Engineer: The target is the DUF2249 domain-containing protein from Wolinella succinogenes.

Target sequence: MIERRIDVSELHHPEPFEIMIQAIGELKEGEYIRMIHRLEPLPLYEVLHRQGFIHATLPLKGGGYHILIAHAKDQESLDQLSS

Starting minibinder: SKEMIKRLLKIADSIERSANEAVKKGMITLETGKEFLAEVAELRGALKELAKQEDVDKDVLANLEARVQKSDQLLYKALAAHVLKEMAKKLINQ

A model of the two together, with the target as the first chain:
Amino acid sequence: MIERRIDVSELHHPEPFEIMIQAIGELKEGEYIRMIHRLEPLPLYEVLHRQGFIHATLPLKGGGYHILIAHAKDQESLDQLSS
Amino acid sequence: SKEMIKRLLKIADSIERSANEAVKKGMITLETGKEFLAEVAELRGALKELAKQEDVDKDVLANLEARVQKSDQLLYKALAAHVLKEMAKKLINQ
Repeated sequence: MIERRIDVSELHHPEPFEIMIQAIGELKEGEYIRMIHRLEPLPLYEVLHRQGFIHATLPLKGGGYHILIAHAKDQESLDQLSS
Repeated sequence: SKEMIKRLLKIADSIERSANEAVKKGMITLETGKEFLAEVAELRGALKELAKQEDVDKDVLANLEARVQKSDQLLYKALAAHVLKEMAKKLINQ
């Protein structure tokens, strides 16, 4: 799968949420987003699932998160990336 | 420990900026914005006092870190609720 890396970890609220919604709206099958964030974006998850997207949240040891986001049709490919 | 305090102070400044802008844009009420600003002011003061210690109290630092992180997450959730309604319509009907 093709990675689109987006780092929002130093941005001020609500920019991370706004940027991510825009990027998800442009996401194609066979692509996935790697979002780098200082906090877990809980409100985003409900939107993703209702719109046919999936995510995998990877907590980082030193703090912060990588959140992988893809179309639900790419579930198996995304699971392999997050394992 | 002194580097952690600097990072937490930057996050507190970010929360203050975002809360002020959110009030101006009508995304949160003035009363809600004042609650965020009061918490941040208390946390900033406590972090600055902690930074003066030769040996930073790690338990106090951990408590302040948890409070900063909680405030950061609460503001994110509050602002996302307003953005979500507008951008979810665009995501469906764009």

Analyst: Every structure and outcome here is computed, and none reflects a measured affinity.

Engineer: What's the likely effect of S14K in the binder?

Analyst: Likely a large loss in binding. S14, on the binder's first helix, hydrogen-bonds to target H12. Lysine gives up that bond, lies against target H12 and E10, and forms a salt bridge with E10. The new charge pair apparently cannot replace a short, well-placed hydroxyl.

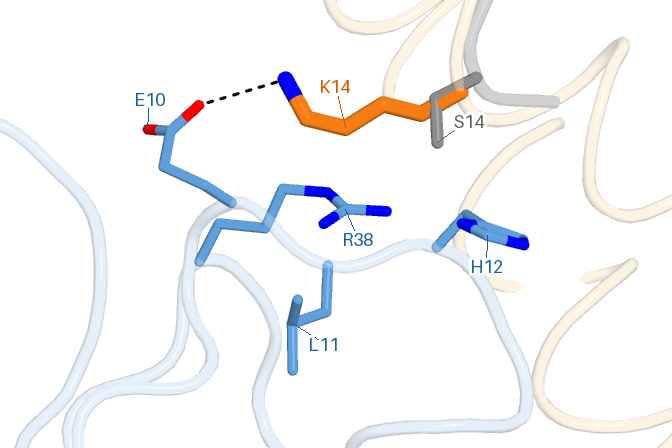
S14K near target E10, H12 and R38, with the old side chain gray, the new one orange and target residues blue. Dashes in these pictures mark polar contacts in a single prediction; the text goes by what most predictions agree on, which may be fewer bonds.

Engineer: What happens to binding when the binder carries Y76H+L91F?

Analyst: It probably deteriorates sharply. Y76, on the third helix, nestles among target H13, F17, L39, P41 and P43, and the smaller histidine loses both prolines. Binder F91 settles against target Q51 and F53, where leucine only grazed Q51. Meanwhile binder Q73 loses its hydrogen bond to target E40's backbone, and binder L84 trades target F17 for P43 and L44. The helix seems to shift, though neither mutation can be blamed alone.

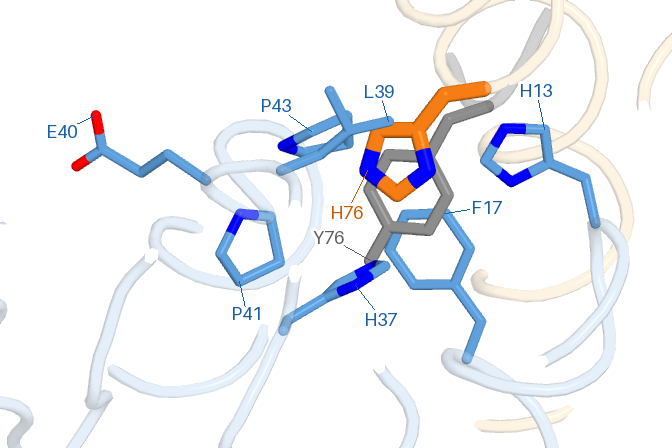
Y76H among target H13, F17, L39, P41 and P43.

Engineer: Should we consider S18L a downgrade from the parent?

Analyst: Yes, a severe predicted downgrade. Binder S18 rests against target H13 and hydrogen-bonds to its backbone. With leucine, the binder has no reliable placement, so its new contacts are unknown. Losing the hydroxyl is a plausible cause.

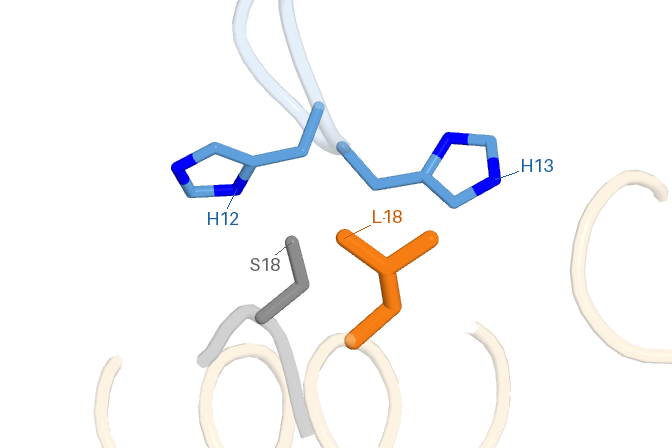
S18L beside target H12 and H13.

Engineer: Suppose Y76F were introduced. What would happen to binding?

Analyst: It would probably weaken. Phenylalanine keeps tyrosine's contacts with target H13, F17, L39, P41 and P43, and binder S14 even gains a hydrogen bond to target R38. The missing hydroxyl seems to matter, but the contacts don't show why.

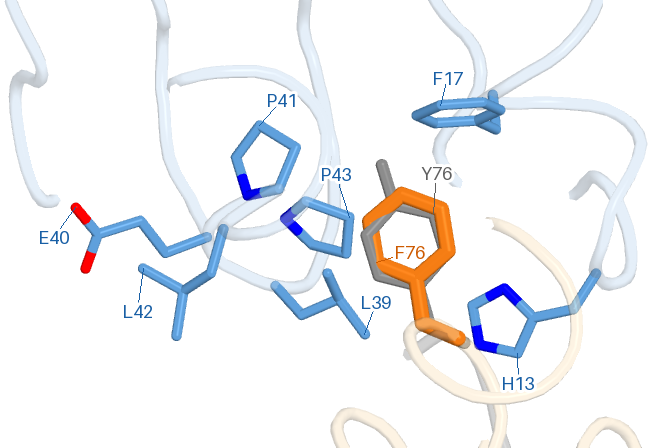
Y76F among target H13, F17, L39, P41 and P43.

Engineer: Is S14N an upgrade over the parent?

Analyst: No, it's predicted to be a major downgrade. Asparagine can hydrogen-bond, yet the complex becomes too uncertain to say whether it reaches target H12 as serine does. Together with the lysine result, this suggests that binder position 14 needs serine's short reach as well as its polarity.

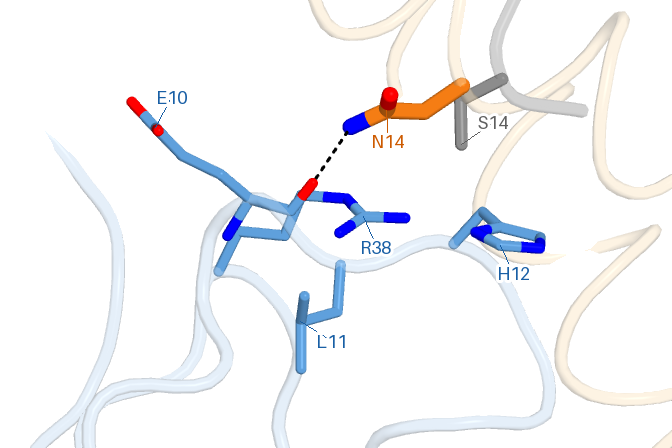
S14N near target E10, H12 and R38.

Engineer: What's the likely effect of Q73V?

Analyst: Likely a steep loss in binding. Q73 extends from the binder's third helix to hydrogen-bond with the backbone of target E40. Valine is short, nonpolar and less suited to a helix, any of which may explain why the variant finds no dependable binding position.

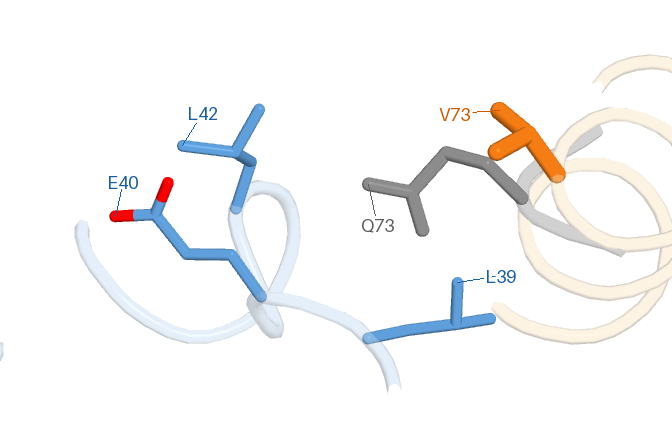
Q73V near target L39, E40 and L42.

Engineer: What happens to binding with D72G+V83A?

Analyst: It probably deteriorates badly, and the binder's placement becomes uncertain. Binder D72 hydrogen-bonds to target H13 through both side chain and backbone, forms a salt bridge with R38 and touches L39. Binder V83 sits against target P14, F17 and E18. The pair removes a charged anchor and trims a hydrophobic contact, and their costs can't be separated here.

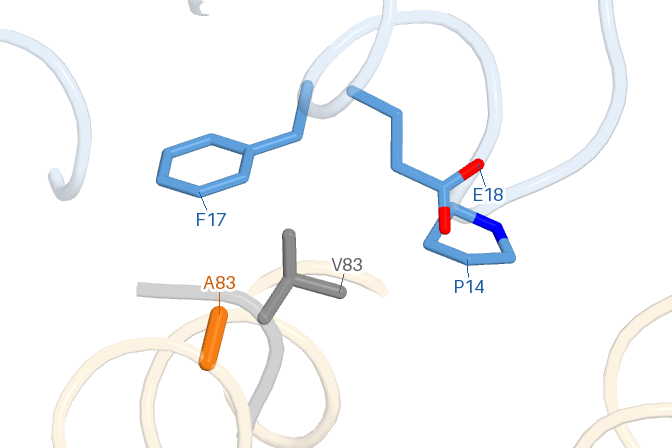
V83A near target P14, F17 and E18, with the variant laid onto the parent's pose.

Engineer: Would S18A+L91K count as a downgrade?

Analyst: Yes, a large one in the prediction, with no trustworthy arrangement of the complex. Alanine cannot make binder S18's hydrogen bond to target H13's backbone, while binder L91 only skims target Q51 in the parent. The lost hydroxyl would explain both this and S18L, although L91K may contribute.

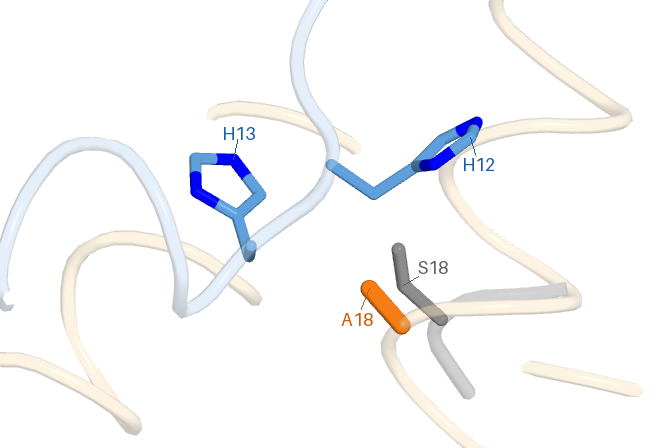
S18A beside target H12 and H13.

Engineer: Suppose the binder had D72N. What would happen?

Analyst: Binding would probably weaken greatly, and no convincing docking emerges. Asparagine nearly matches aspartate's shape but is neutral, so it cannot form the salt bridge with target R38. That points to the charge, and perhaps to how the carboxylate meets target H13.

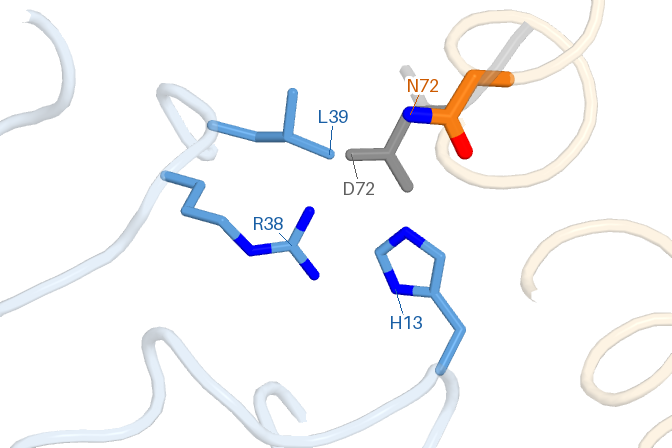
D72N near target H13, R38 and L39.

Engineer: Is D72S an upgrade?

Analyst: No, it's expected to be far worse, again without a reliable placement. Serine is polar, but shorter and uncharged. Every replacement tried for binder D72 lacks the carboxylate, which strengthens the inference that target H13 and R38 need it.

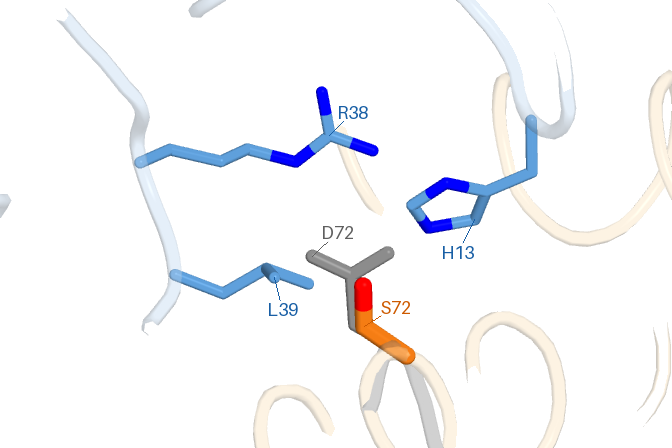
D72S near target H13, R38 and L39, with the variant laid onto the parent's pose.

Engineer: What's the likely effect of R17F?

Analyst: Likely a gain in binding. R17, on the binder's first helix, lies against target H12 and hydrogen-bonds to it. Phenylalanine keeps the contact without the bond, and a flat ring may suit the histidine better than a flexible, charged chain. Binder S14 also gains a hydrogen bond to target R38, and binder loop residue M27 meets target P14. This variant becomes the parent.

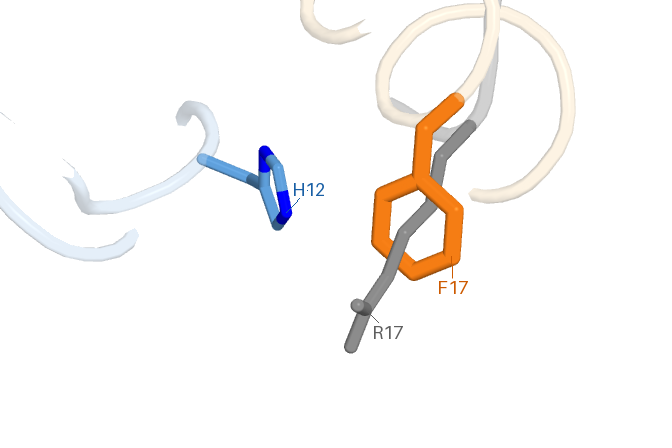
R17F beside target H12.

Engineer: What happens to binding when that parent carries K77R+V83I?

Analyst: It probably improves. Both are on the binder's third helix. R77 keeps lysine's contact with target P43 but leaves L42, while I83 touches target P14, F17 and E18 as valine did. Binder S14 loses its bond to target R38. Isoleucine's extra carbon may fill the patch better, but the credit belongs to the pair, and both carry forward into the new parent.

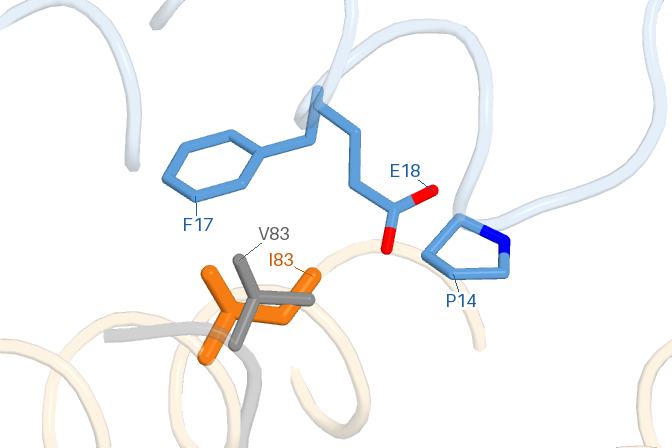
V83I against target P14, F17 and E18.

Engineer: Is R7K+A81K a downgrade from there?

Analyst: No, essentially a lateral move in predicted binding. Binder R7 only brushes target R38, and lysine brushes target G62 instead. Binder position 81 makes no lasting contact as either alanine or lysine. Both seem too peripheral to matter much, and the parent stays.

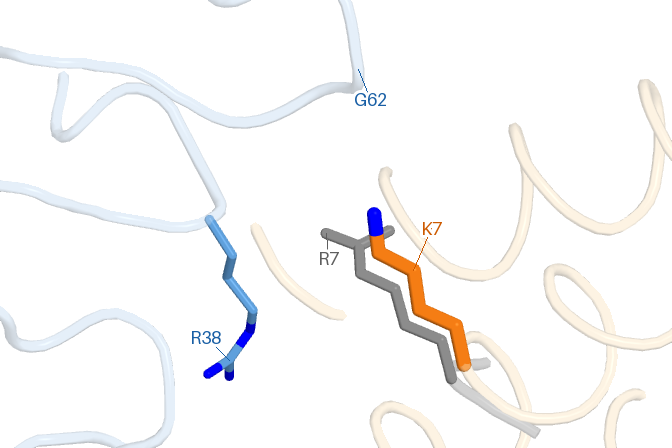
R7K near target R38 and G62.

Engineer: Suppose L84Y were introduced. What would happen to binding?

Analyst: It would probably weaken. L84, on the binder's third helix, bridges target F17 and V47, whereas tyrosine keeps only V47. This hydrophobic spot appears to fit a compact, branched side chain better than a long ring with a polar tip.

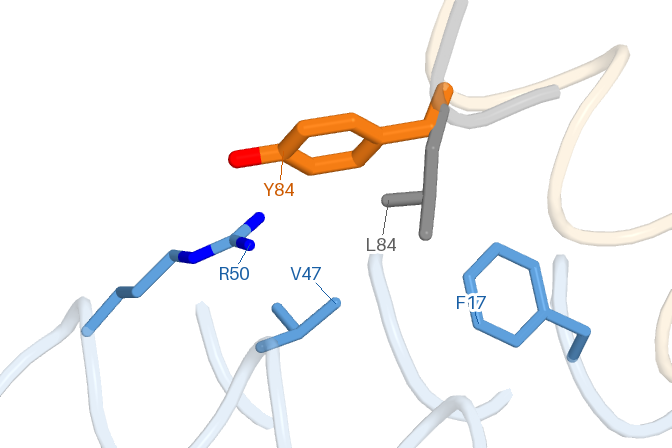
L84Y near target F17, V47 and R50.

Engineer: Is I11T+I83V an upgrade over the parent?

Analyst: No, it's a predicted downgrade. I11, on the binder's first helix, leans on target R38, which threonine scarcely reaches. Binder V83 retains target P14, F17 and E18, and binder Q73 gains a contact with target L39. Both mutations remove hydrophobic bulk, so either could be responsible, and this doesn't isolate isoleucine's value at 83.

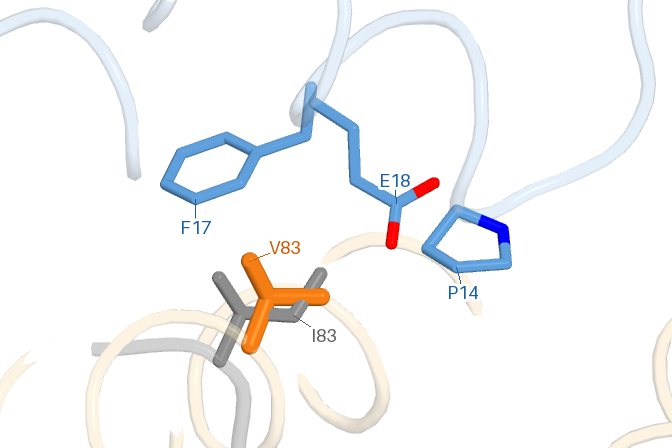
I83V against target P14, F17 and E18.

Engineer: What's the likely effect of A46K?

Analyst: Likely no real change. Position 46 is on the binder's second helix, and neither alanine nor lysine makes steady contact with the target, so the added charge presumably has nothing to engage.

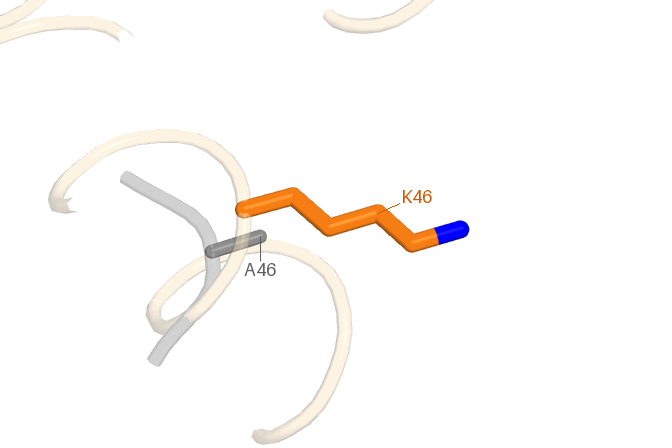
A46K, with no target residue close enough to draw.

Engineer: What happens to binding with F17Y+A80S in the binder?

Analyst: It probably stays level, so the parent is kept. Binder Y17 lies against target H12 as phenylalanine does, consistent with the ring being what counts. Binder S80 keeps alanine's contacts with target F17 and P43. The added hydroxyls seem tolerated, at least together.

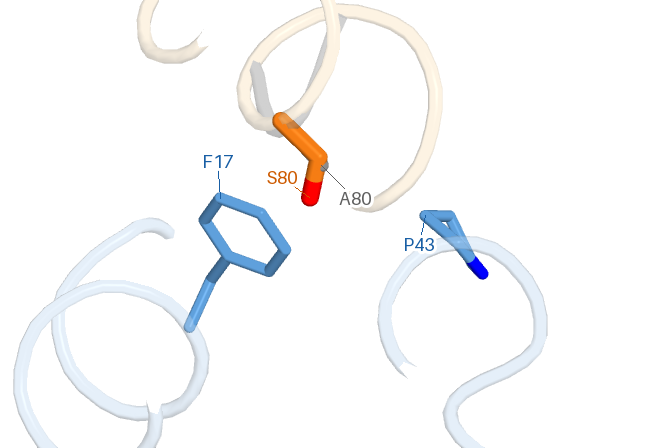
A80S against target F17 and P43.

Engineer: Should we consider N20E a downgrade?

Analyst: No, it's predicted to be a sideways move. Although N20 is on the binder's first helix, neither it nor glutamate holds a contact with the target, which probably explains the indifference.

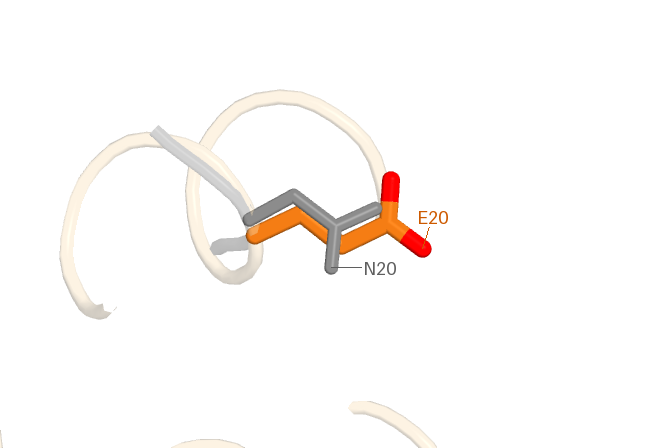
N20E, with no target residue close enough to draw.

Engineer: Which design is best overall?

Analyst: The one carrying R17F+K77R+V83I. Its predicted binding is far better than the starting design's, and its interface is modelled with confidence.

Final sequence: SKEMIKRLLKIADSIEFSANEAVKKGMITLETGKEFLAEVAELRGALKELAKQEDVDKDVLANLEARVQKSDQLLYRALAAHILKEMAKKLINQ

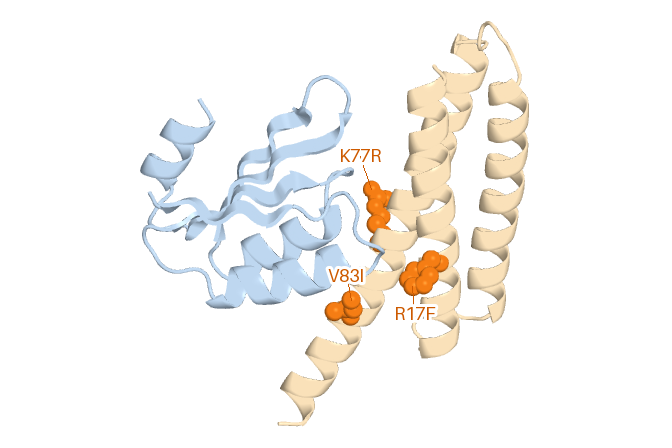
The final complex, with the target pale blue, the binder pale orange and side chains that differ from the start as orange spheres.

Engineer: What does this target want from a binder?

Analyst: The predictions favor precise polar contacts around the target's loops. That means small hydroxyls at binder 14 and 18 for target H12 and H13, aspartate at 72 for target H13 and R38, and glutamine at 73 for target E40's backbone. At binder 17, they favor an aromatic ring against target H12.

Alongside these, they favor a largely hydrophobic face on the third helix. Binder Y76 sits among target H13, F17, L39 and the nearby prolines, with L75 and L79 also touching H13. A small residue at binder 80 meets target F17 and P43, and binder L84 spans target F17 and V47. Binder R77 and I83 are supported as a pair, and I11 against target R38 looks worth keeping.

The predictions argue against enlarging binder S14, dropping the hydroxyl of S18 or Y76, neutralizing D72, or putting valine at 73 or tyrosine at 84. The mutations tried at binder 7, 20, 46 and 81 make little difference to predicted binding.